The target was a Deinococcus protein containing an N-terminal domain of the kind found in DsbD, a thiol:disulfide interchange protein.

Target sequence: MRPLPLLLAPLLLSAGVAGATPLTVEVRFDLHGVLVNRAAPSALTLHGPGRAPLPVRLSGPASVTHPESFGLLLPVRVTLPAAPAGELRLRGPLFVCGLRERVCRRVDLNLPVPVTAGAARVTVTDADLAPRRSLWPGR

Starting design, a 69-residue minibinder: MKRLEVEFISEWRNGGLAKFKDDNGKERIGFIQFFDDDDDDDDEIPATIWFANDNDQIVSYDVLVKRIQ

Predicted structure:
Amino acid sequence: MRPLPLLLAPLLLSAGVAGATPLTVEVRFDLHGVLVNRAAPSALTLHGPGRAPLPVRLSGPASVTHPESFGLLLPVRVTLPAAPAGELRLRGPLFVCGLRERVCRRVDLNLPVPVTAGAARVTVTDADLAPRRSLWPGR
Amino acid sequence: MKRLEVEFISEWRNGGLAKFKDDNGKERIGFIQFFDDDDDDDDEIPATIWFANDNDQIVSYDVLVKRIQ
């Protein structure tokens, strides 16, 4: 059986009417009081309805004073073929150490990633990585 | 709670990054968080350790941590 020109005709029509607009998602980090560990098993993903979780891979130079941690986390940019039908979220664990308190902990991010005008951006801040206060005994 | 000997690569007040050997003798790197950040001088300290298994999945165990070196 031979390929027919029919395959080319549908492709041309689809390209003319596909309305799907690629979405660039940018994850930034604005961290001043905490360091994110480079070797711990961090696993951030972008999560949205109807799609598999998409990994957000951390990169950047090591801290001079704490080389097991990032000194600077570079922005991560991921392109999706189309905006999701629902809310996009940044989820997963980071392993962080606070510079002032010198305490390390796992932080489970679950941040909304707002989509505006065909773009999406989220900035992870010190507040997003702050320890959760517990007043209960043993917690 | 299983005992686990670790060598800290970087130790902070309540844990940090450490090397350890798993049940198969394989050296791994894990992130340790002690249950109590008011450390006493106990030889074995209860903690959680997180590491990535061979399938890059995060696993965790509660362990009694003993420092080596």

The site lay along the target's strands bearing Phe95, Cys97 and Arg102 to Arg106, bordered by loop residues including Asn37, Ala39 to Pro41, His66 and Glu68. All structures and effects on binding described here were computed, and none was measured in a laboratory. Each mutant was made from, and compared with, the best design so far, called the template. Changes always refer to the binder.

## Mutant 1: positions 31 and 37

Introduced together, p.Phe31Tyr and p.Asp37Asn produced a large loss in predicted binding. Phe31, on the binder's third strand, had rested against the target's Asn37, Ala40, Phe95, Cys97, Cys104 and Arg105, while loop residue Asp37 only grazed target Val103. The mutant could not be placed reliably, and the two effects could not be separated.

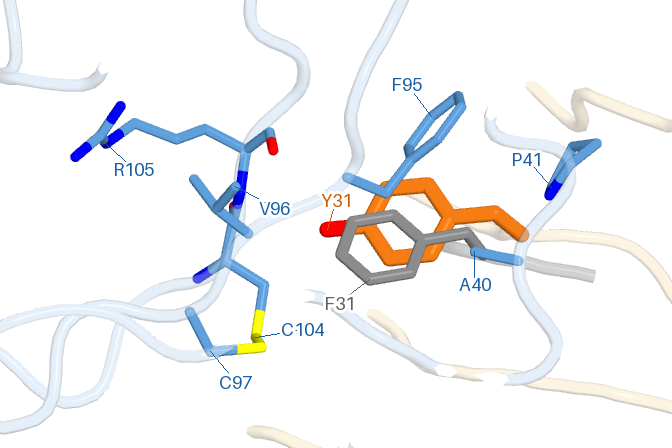
The p.Phe31Tyr change near target Phe95, Cys97 and Cys104, with the old side chain gray, the new one orange and target residues blue. In every panel, a dashed line is a polar contact in that particular model; the text counts only contacts that most of the models share.

## Mutant 2: position 33

Modelled engagement of the target by p.Gln33Glu waned. Gln33, on the third strand, had hydrogen-bonded to the backbone of target Arg106, whereas glutamate only brushed Cys104, Arg105 and Arg106. Losing that bond probably contributed in this template.

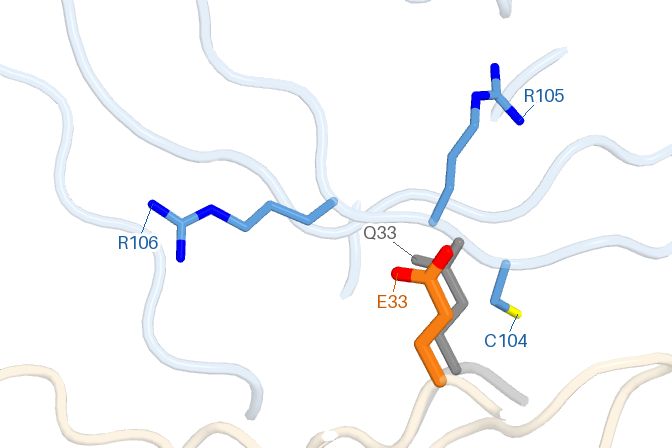
The p.Gln33Glu change beside target Cys104, Arg105 and Arg106.

## Mutant 3: position 12

With p.Trp12Asn, predicted binding suffered severely. The loop tryptophan had spread across the target's His66, Cys97, Leu99, Arg102 and Cys104, and no dependable complex emerged with asparagine. Presumably nothing in this mutant made up for the lost ring surface.

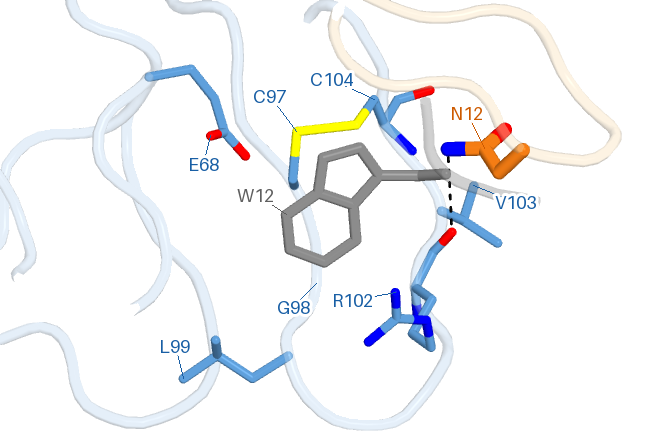
The p.Trp12Asn change near target Cys97, Leu99, Arg102 and Cys104.

## Mutant 4: position 51

The computed binding of p.Phe51Val was much weaker than the template's. Both side chains, on the fourth strand, made only glancing contact with target Pro41, but binder Phe31 lost its contact with target Cys97. The smaller residue may have supported the binding face less well.

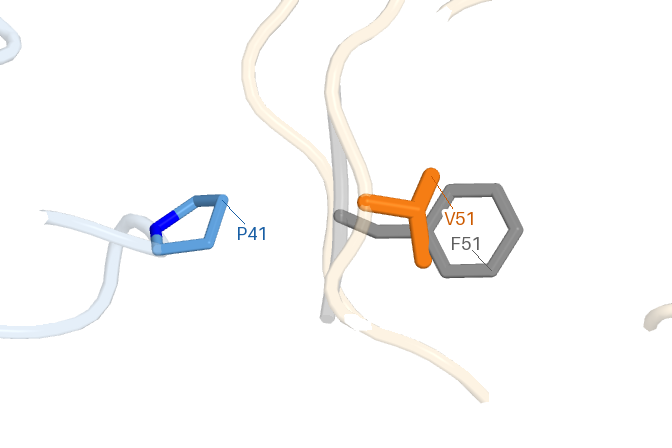
The p.Phe51Val change beside target Pro41.

## Mutant 5: positions 10 and 51

Together, p.Ser10Lys and p.Phe51Leu produced a steep fall in predicted binding. On the first strand, lysine still lay against target Glu68 but lacked serine's hydrogen bond to it. Leu51, like phenylalanine, skimmed target Pro41. Binder Ile58 gained target Phe95, but binder Trp12 let go of His66, Cys97 and Arg102, a disturbance that either change could have caused.

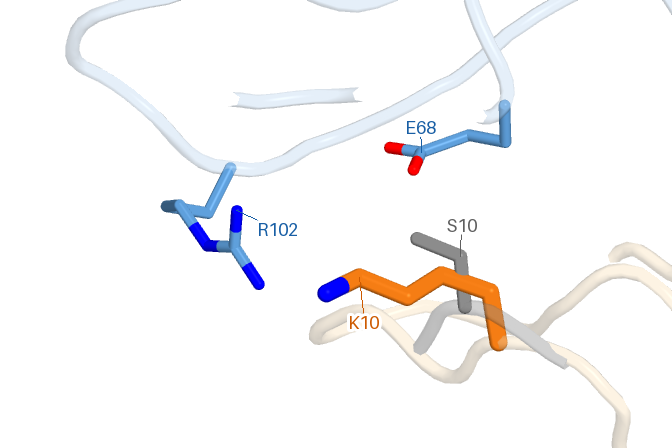
The p.Ser10Lys change near target Glu68 and Arg102.

## Mutant 6: positions 17 and 31

With p.Leu17Met and p.Phe31Arg, modelled engagement waned sharply. Leu17, on the second strand, had covered the target's Asn37, Ala39 and Ala40. The mutant's position was uncertain. Arginine seemed ill suited to Phe31's largely nonpolar seat beside target Arg105, although its effect was not isolated.

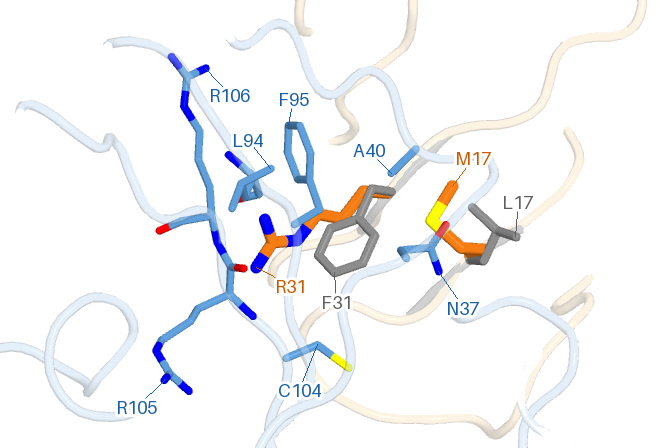
The p.Phe31Arg and p.Leu17Met changes, overlaid on the template's pose, near target Asn37, Ala40, Phe95 and Arg105.

## Mutant 7: position 16

Predicted binding suffered greatly with p.Gly16Leu, and no trustworthy arrangement was found. The loop glycine had only just reached target Cys104. A side chain may have crowded the interface or strained a turn that needed glycine's backbone freedom.

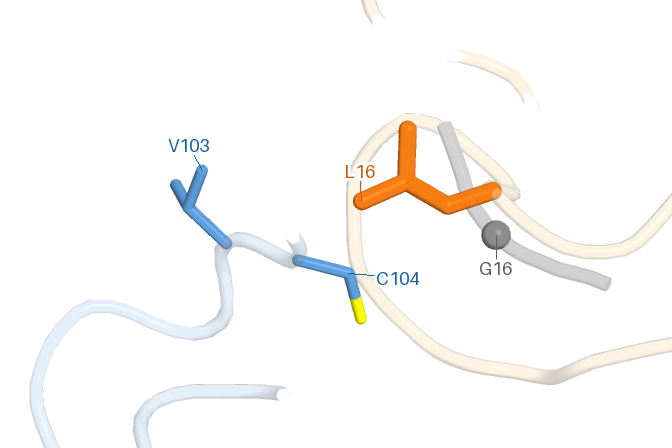
The p.Gly16Leu change beside target Val103 and Cys104.

## Mutant 8: positions 13 and 17

The mutant carrying p.Arg13Ala and p.Leu17Tyr was predicted to bind far more weakly than the template. Loop residue Arg13 had leaned on the target's Arg102 and Val103, with a backbone-to-backbone hydrogen bond to Arg102. Alanine could in principle keep that bond but offered less surface, while tyrosine added bulk where Leu17 had met the target's Ala39 loop. Without a reliable complex, neither explanation could be preferred.

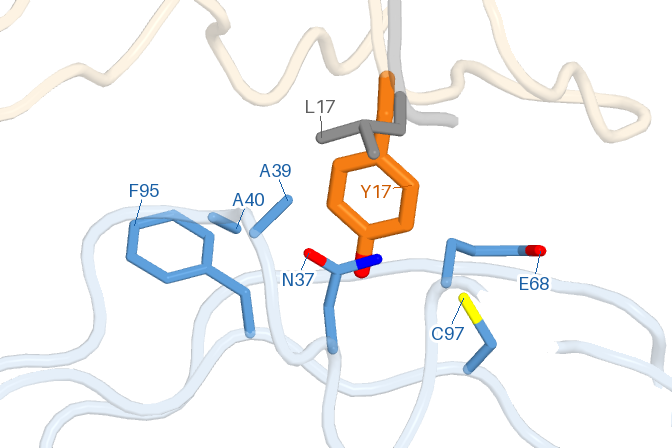
The p.Leu17Tyr change near target Asn37, Ala39 and Ala40.

## Mutant 9: position 17

Introduced alone, p.Leu17Met produced a large loss in computed binding. Methionine kept leucine's contacts with the target's Asn37, Ala39 and Ala40 and also reached Glu68, but binder Phe31 parted from target Cys97. The longer, more flexible chain may have unsettled the neighboring packing.

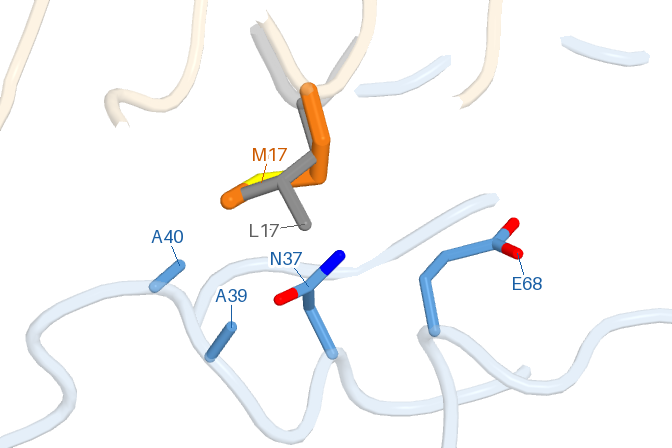
The p.Leu17Met change near target Asn37, Ala39, Ala40 and Glu68.

## Mutant 10: position 31

Predicted engagement by p.Phe31Ala dropped steeply, leaving no credible binding arrangement. A methyl group presumably could not fill the space the ring had occupied among the target's Ala40, Phe95, Cys97 and Cys104.

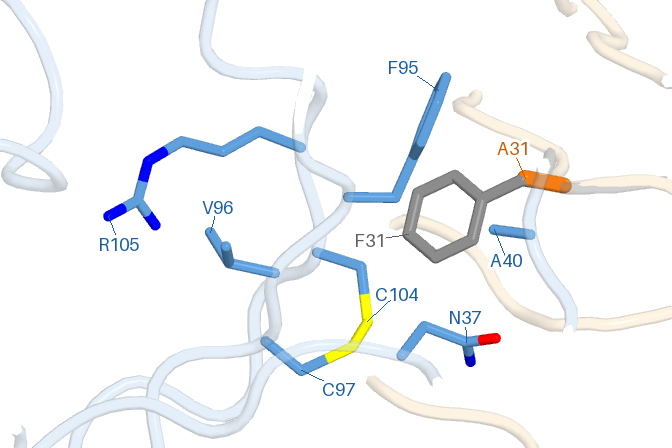
The p.Phe31Ala change, overlaid on the template's pose, near target Ala40, Phe95, Cys97 and Cys104.

## Mutant 11: position 16

With p.Gly16Asp, modelled binding suffered heavily, and the binder again could not be located with confidence. Charged and nonpolar replacements had now fared alike beside target Cys104, suggesting that space or backbone shape mattered more than polarity.

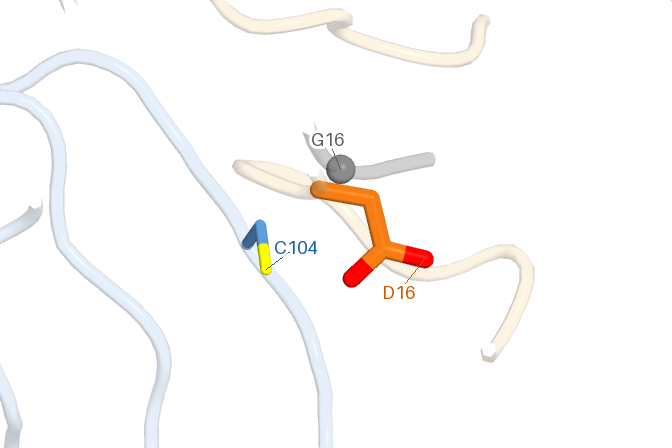
The p.Gly16Asp change, overlaid on the template's pose, beside target Cys104.

## Mutant 12: positions 12 and 14

The expected binding of the p.Trp12Glu and p.Asn14Phe mutant was far below the template's. Loop residue Asn14 had lain against the target's Val103 and Cys104 and hydrogen-bonded to the Cys104 backbone. Phenylalanine lacked a polar side chain, and glutamate lacked tryptophan's broad ring. No reliable complex formed, and either change might have been responsible.

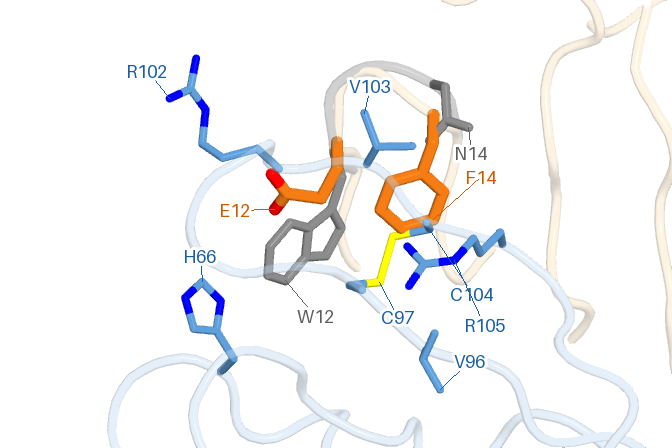
The p.Trp12Glu and p.Asn14Phe changes, overlaid on the template's pose, near target His66, Arg102, Val103 and Cys104.

## Mutant 13: position 51

Introduced into the template, p.Phe51Trp produced a gain in predicted binding and was carried forward. Tryptophan, like phenylalanine, only grazed target Pro41, and binder Leu17 lost target Ala40, so the contacts did not explain the gain. Taken with the valine and leucine mutants, it suggested that a large aromatic residue supported the binder's own sheet.

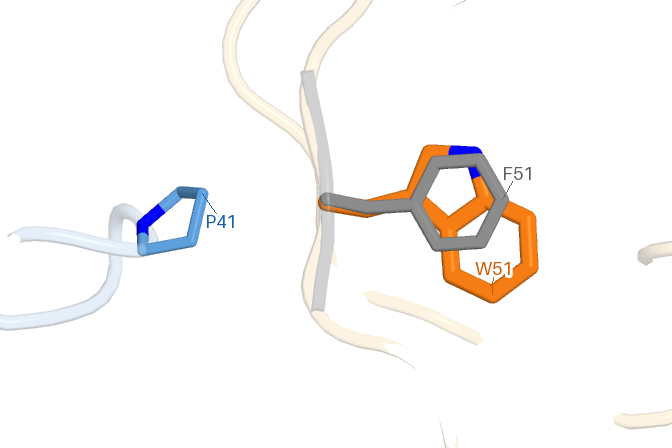
The p.Phe51Trp change beside target Pro41.

## Mutant 14: positions 17 and 52

With p.Leu17Ile and p.Ala52Asn, computed engagement waned markedly. In this template Leu17 met target Ala39, and Ala52, on the fourth strand, lightly touched target Pro41. The mutant had no well-defined placement. Either isoleucine's branching near the backbone or asparagine's size and polarity could have interfered.

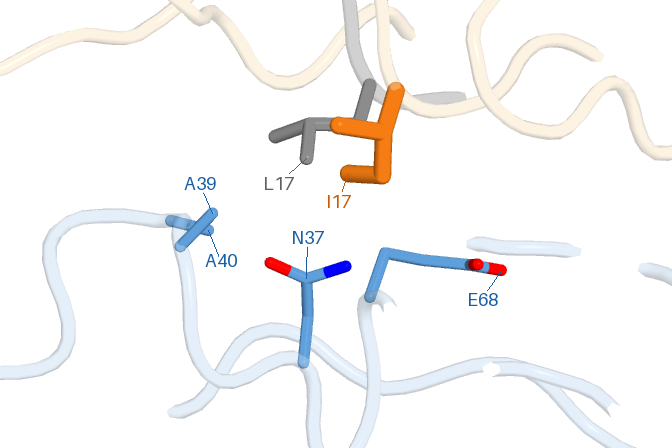
The p.Leu17Ile change near target Asn37, Ala39 and Ala40.

## Mutant 15: positions 10 and 12

Predicted binding was essentially unaffected by p.Ser10Asp with p.Trp12Gly, and the template was kept. Glycine gave up tryptophan's packing and its hydrogen bond, in this template, to target Glu68. Asp10 lost serine's bond to Glu68 but formed a salt bridge with target Arg102.

The binder's Arg13 traded packing on target Arg102 for a salt bridge with Glu101, its Ile9 and Leu17 gained target Glu68 and Asn37 respectively, and its Asn14 lost target Val103 and the Cys104 backbone bond. The new charge pairs and packing may have offset the missing ring.

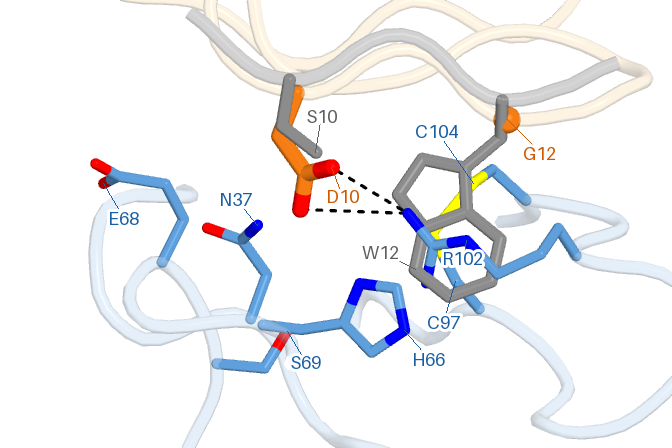
The p.Trp12Gly and p.Ser10Asp changes near target His66, Glu68, Arg102 and Cys104.

## Mutant 16: position 34

The modelled binding of p.Phe34Tyr was stronger than the template's, and the change was retained. Neither residue, on the third strand, touched the target consistently, and binder Trp12 lost its hydrogen bond to target Glu68. The contacts left the improvement unexplained.

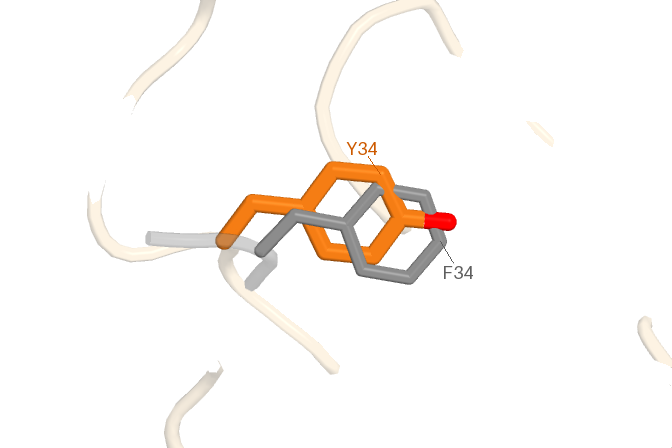
The p.Phe34Tyr change, with no target residue near enough to be drawn.

## Mutant 17: position 31

Introduced alone, p.Phe31Tyr produced a large loss in predicted binding, with no dependable complex. An added hydroxyl was thus enough to upset this position. The patch around the target's Phe95, Cys97 and Cys104 probably offered it neither room nor a hydrogen-bonding partner.

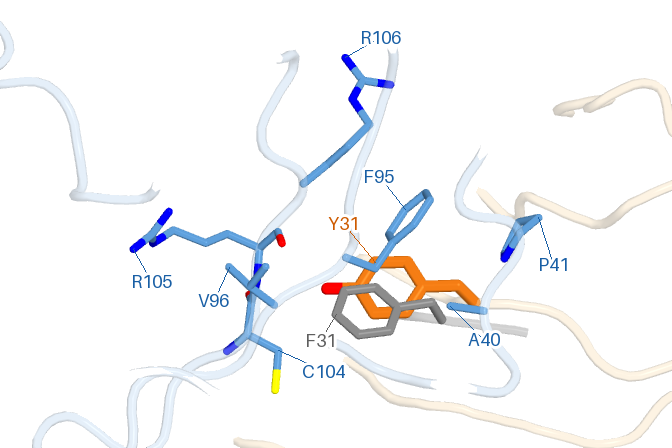
The p.Phe31Tyr change near target Ala40, Phe95, Cys104 and Arg105.

## Mutant 18: positions 29 and 60

With p.Ile29Lys and p.Ser60Glu, predicted engagement intensified, and both changes entered the template. On the third strand, lysine skimmed target Ala39 as isoleucine had. On the fifth, Ser60 had made no lasting contact, whereas glutamate formed a salt bridge with target Arg106. That pairing was a plausible cause, but neither change was tested alone.

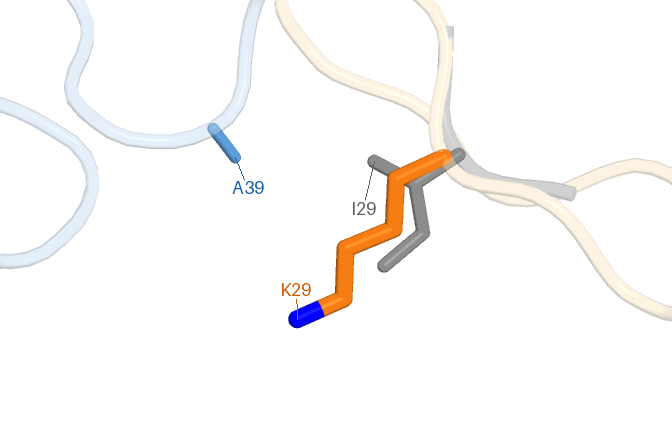
The p.Ile29Lys change beside target Ala39.

## Mutant 19: position 33

With p.Gln33Glu in this template, computed binding was about the same, and glutamine stayed. Both residues lay against target Arg105 and hydrogen-bonded to the Arg106 backbone. The same change had lost that bond in mutant 2, so its effect appeared to depend on whether the surrounding design let the bond survive.

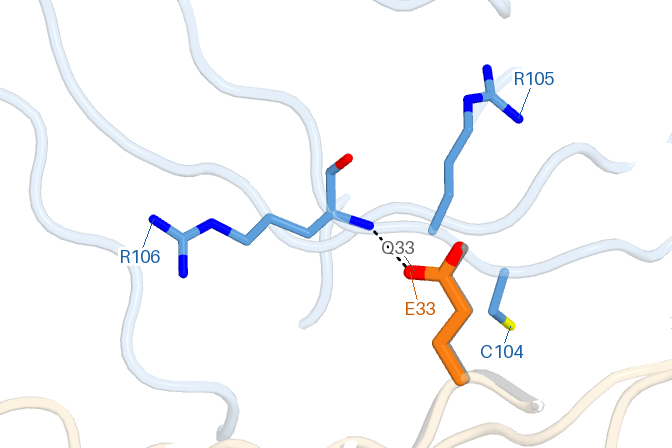
The p.Gln33Glu change beside target Cys104, Arg105 and Arg106.

## The resulting design

The best design was mutant 18, carrying p.Ile29Lys, p.Phe34Tyr, p.Phe51Trp and p.Ser60Glu. It was predicted to bind far better than the starting design, through a confidently modelled interface.

Final sequence: MKRLEVEFISEWRNGGLAKFKDDNGKERKGFIQYFDDDDDDDDEIPATIWWANDNDQIVEYDVLVKRIQ

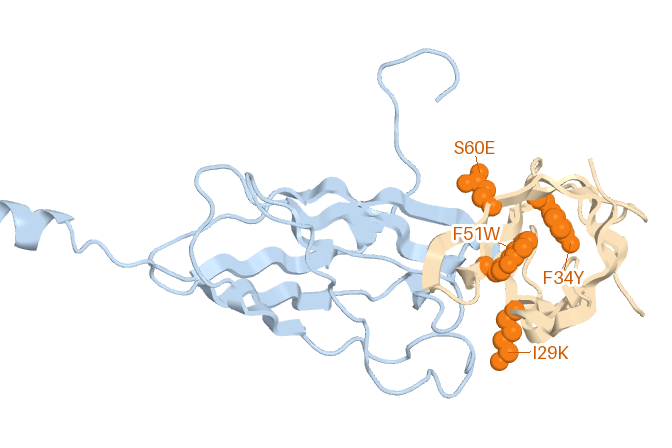
The whole final complex, with the target pale blue, the binder pale orange and side chains differing from the start as orange spheres.

The predictions favored a binder with phenylalanine at position 31 against the target's Phe95, Cys97 and Cys104, glycine at 16, and leucine at 17 beside target Ala39. Trp12 covered the surface around target Leu99 and Arg102, although glycine paired with Asp10 did about as well. Binder Trp50 and Ile58, never varied, supplied nonpolar packing around target Pro93, Phe95 and Pro41.

Polar contacts framed this core. The binder's Ser10 bonded to target Glu68, its Arg13, Asn14 and Gln33 bonded to the target backbone between Glu101 and Arg106, and its Glu60, introduced with Lys29, paired with Arg106. Tryptophan at 51 and tyrosine at 34 were favored despite little or no target contact. The predictions argued against shrinking position 31 or making it polar, adding a side chain at 16, lengthening Leu17, placing a smaller aliphatic residue at 51, and removing Trp12 without compensating contacts.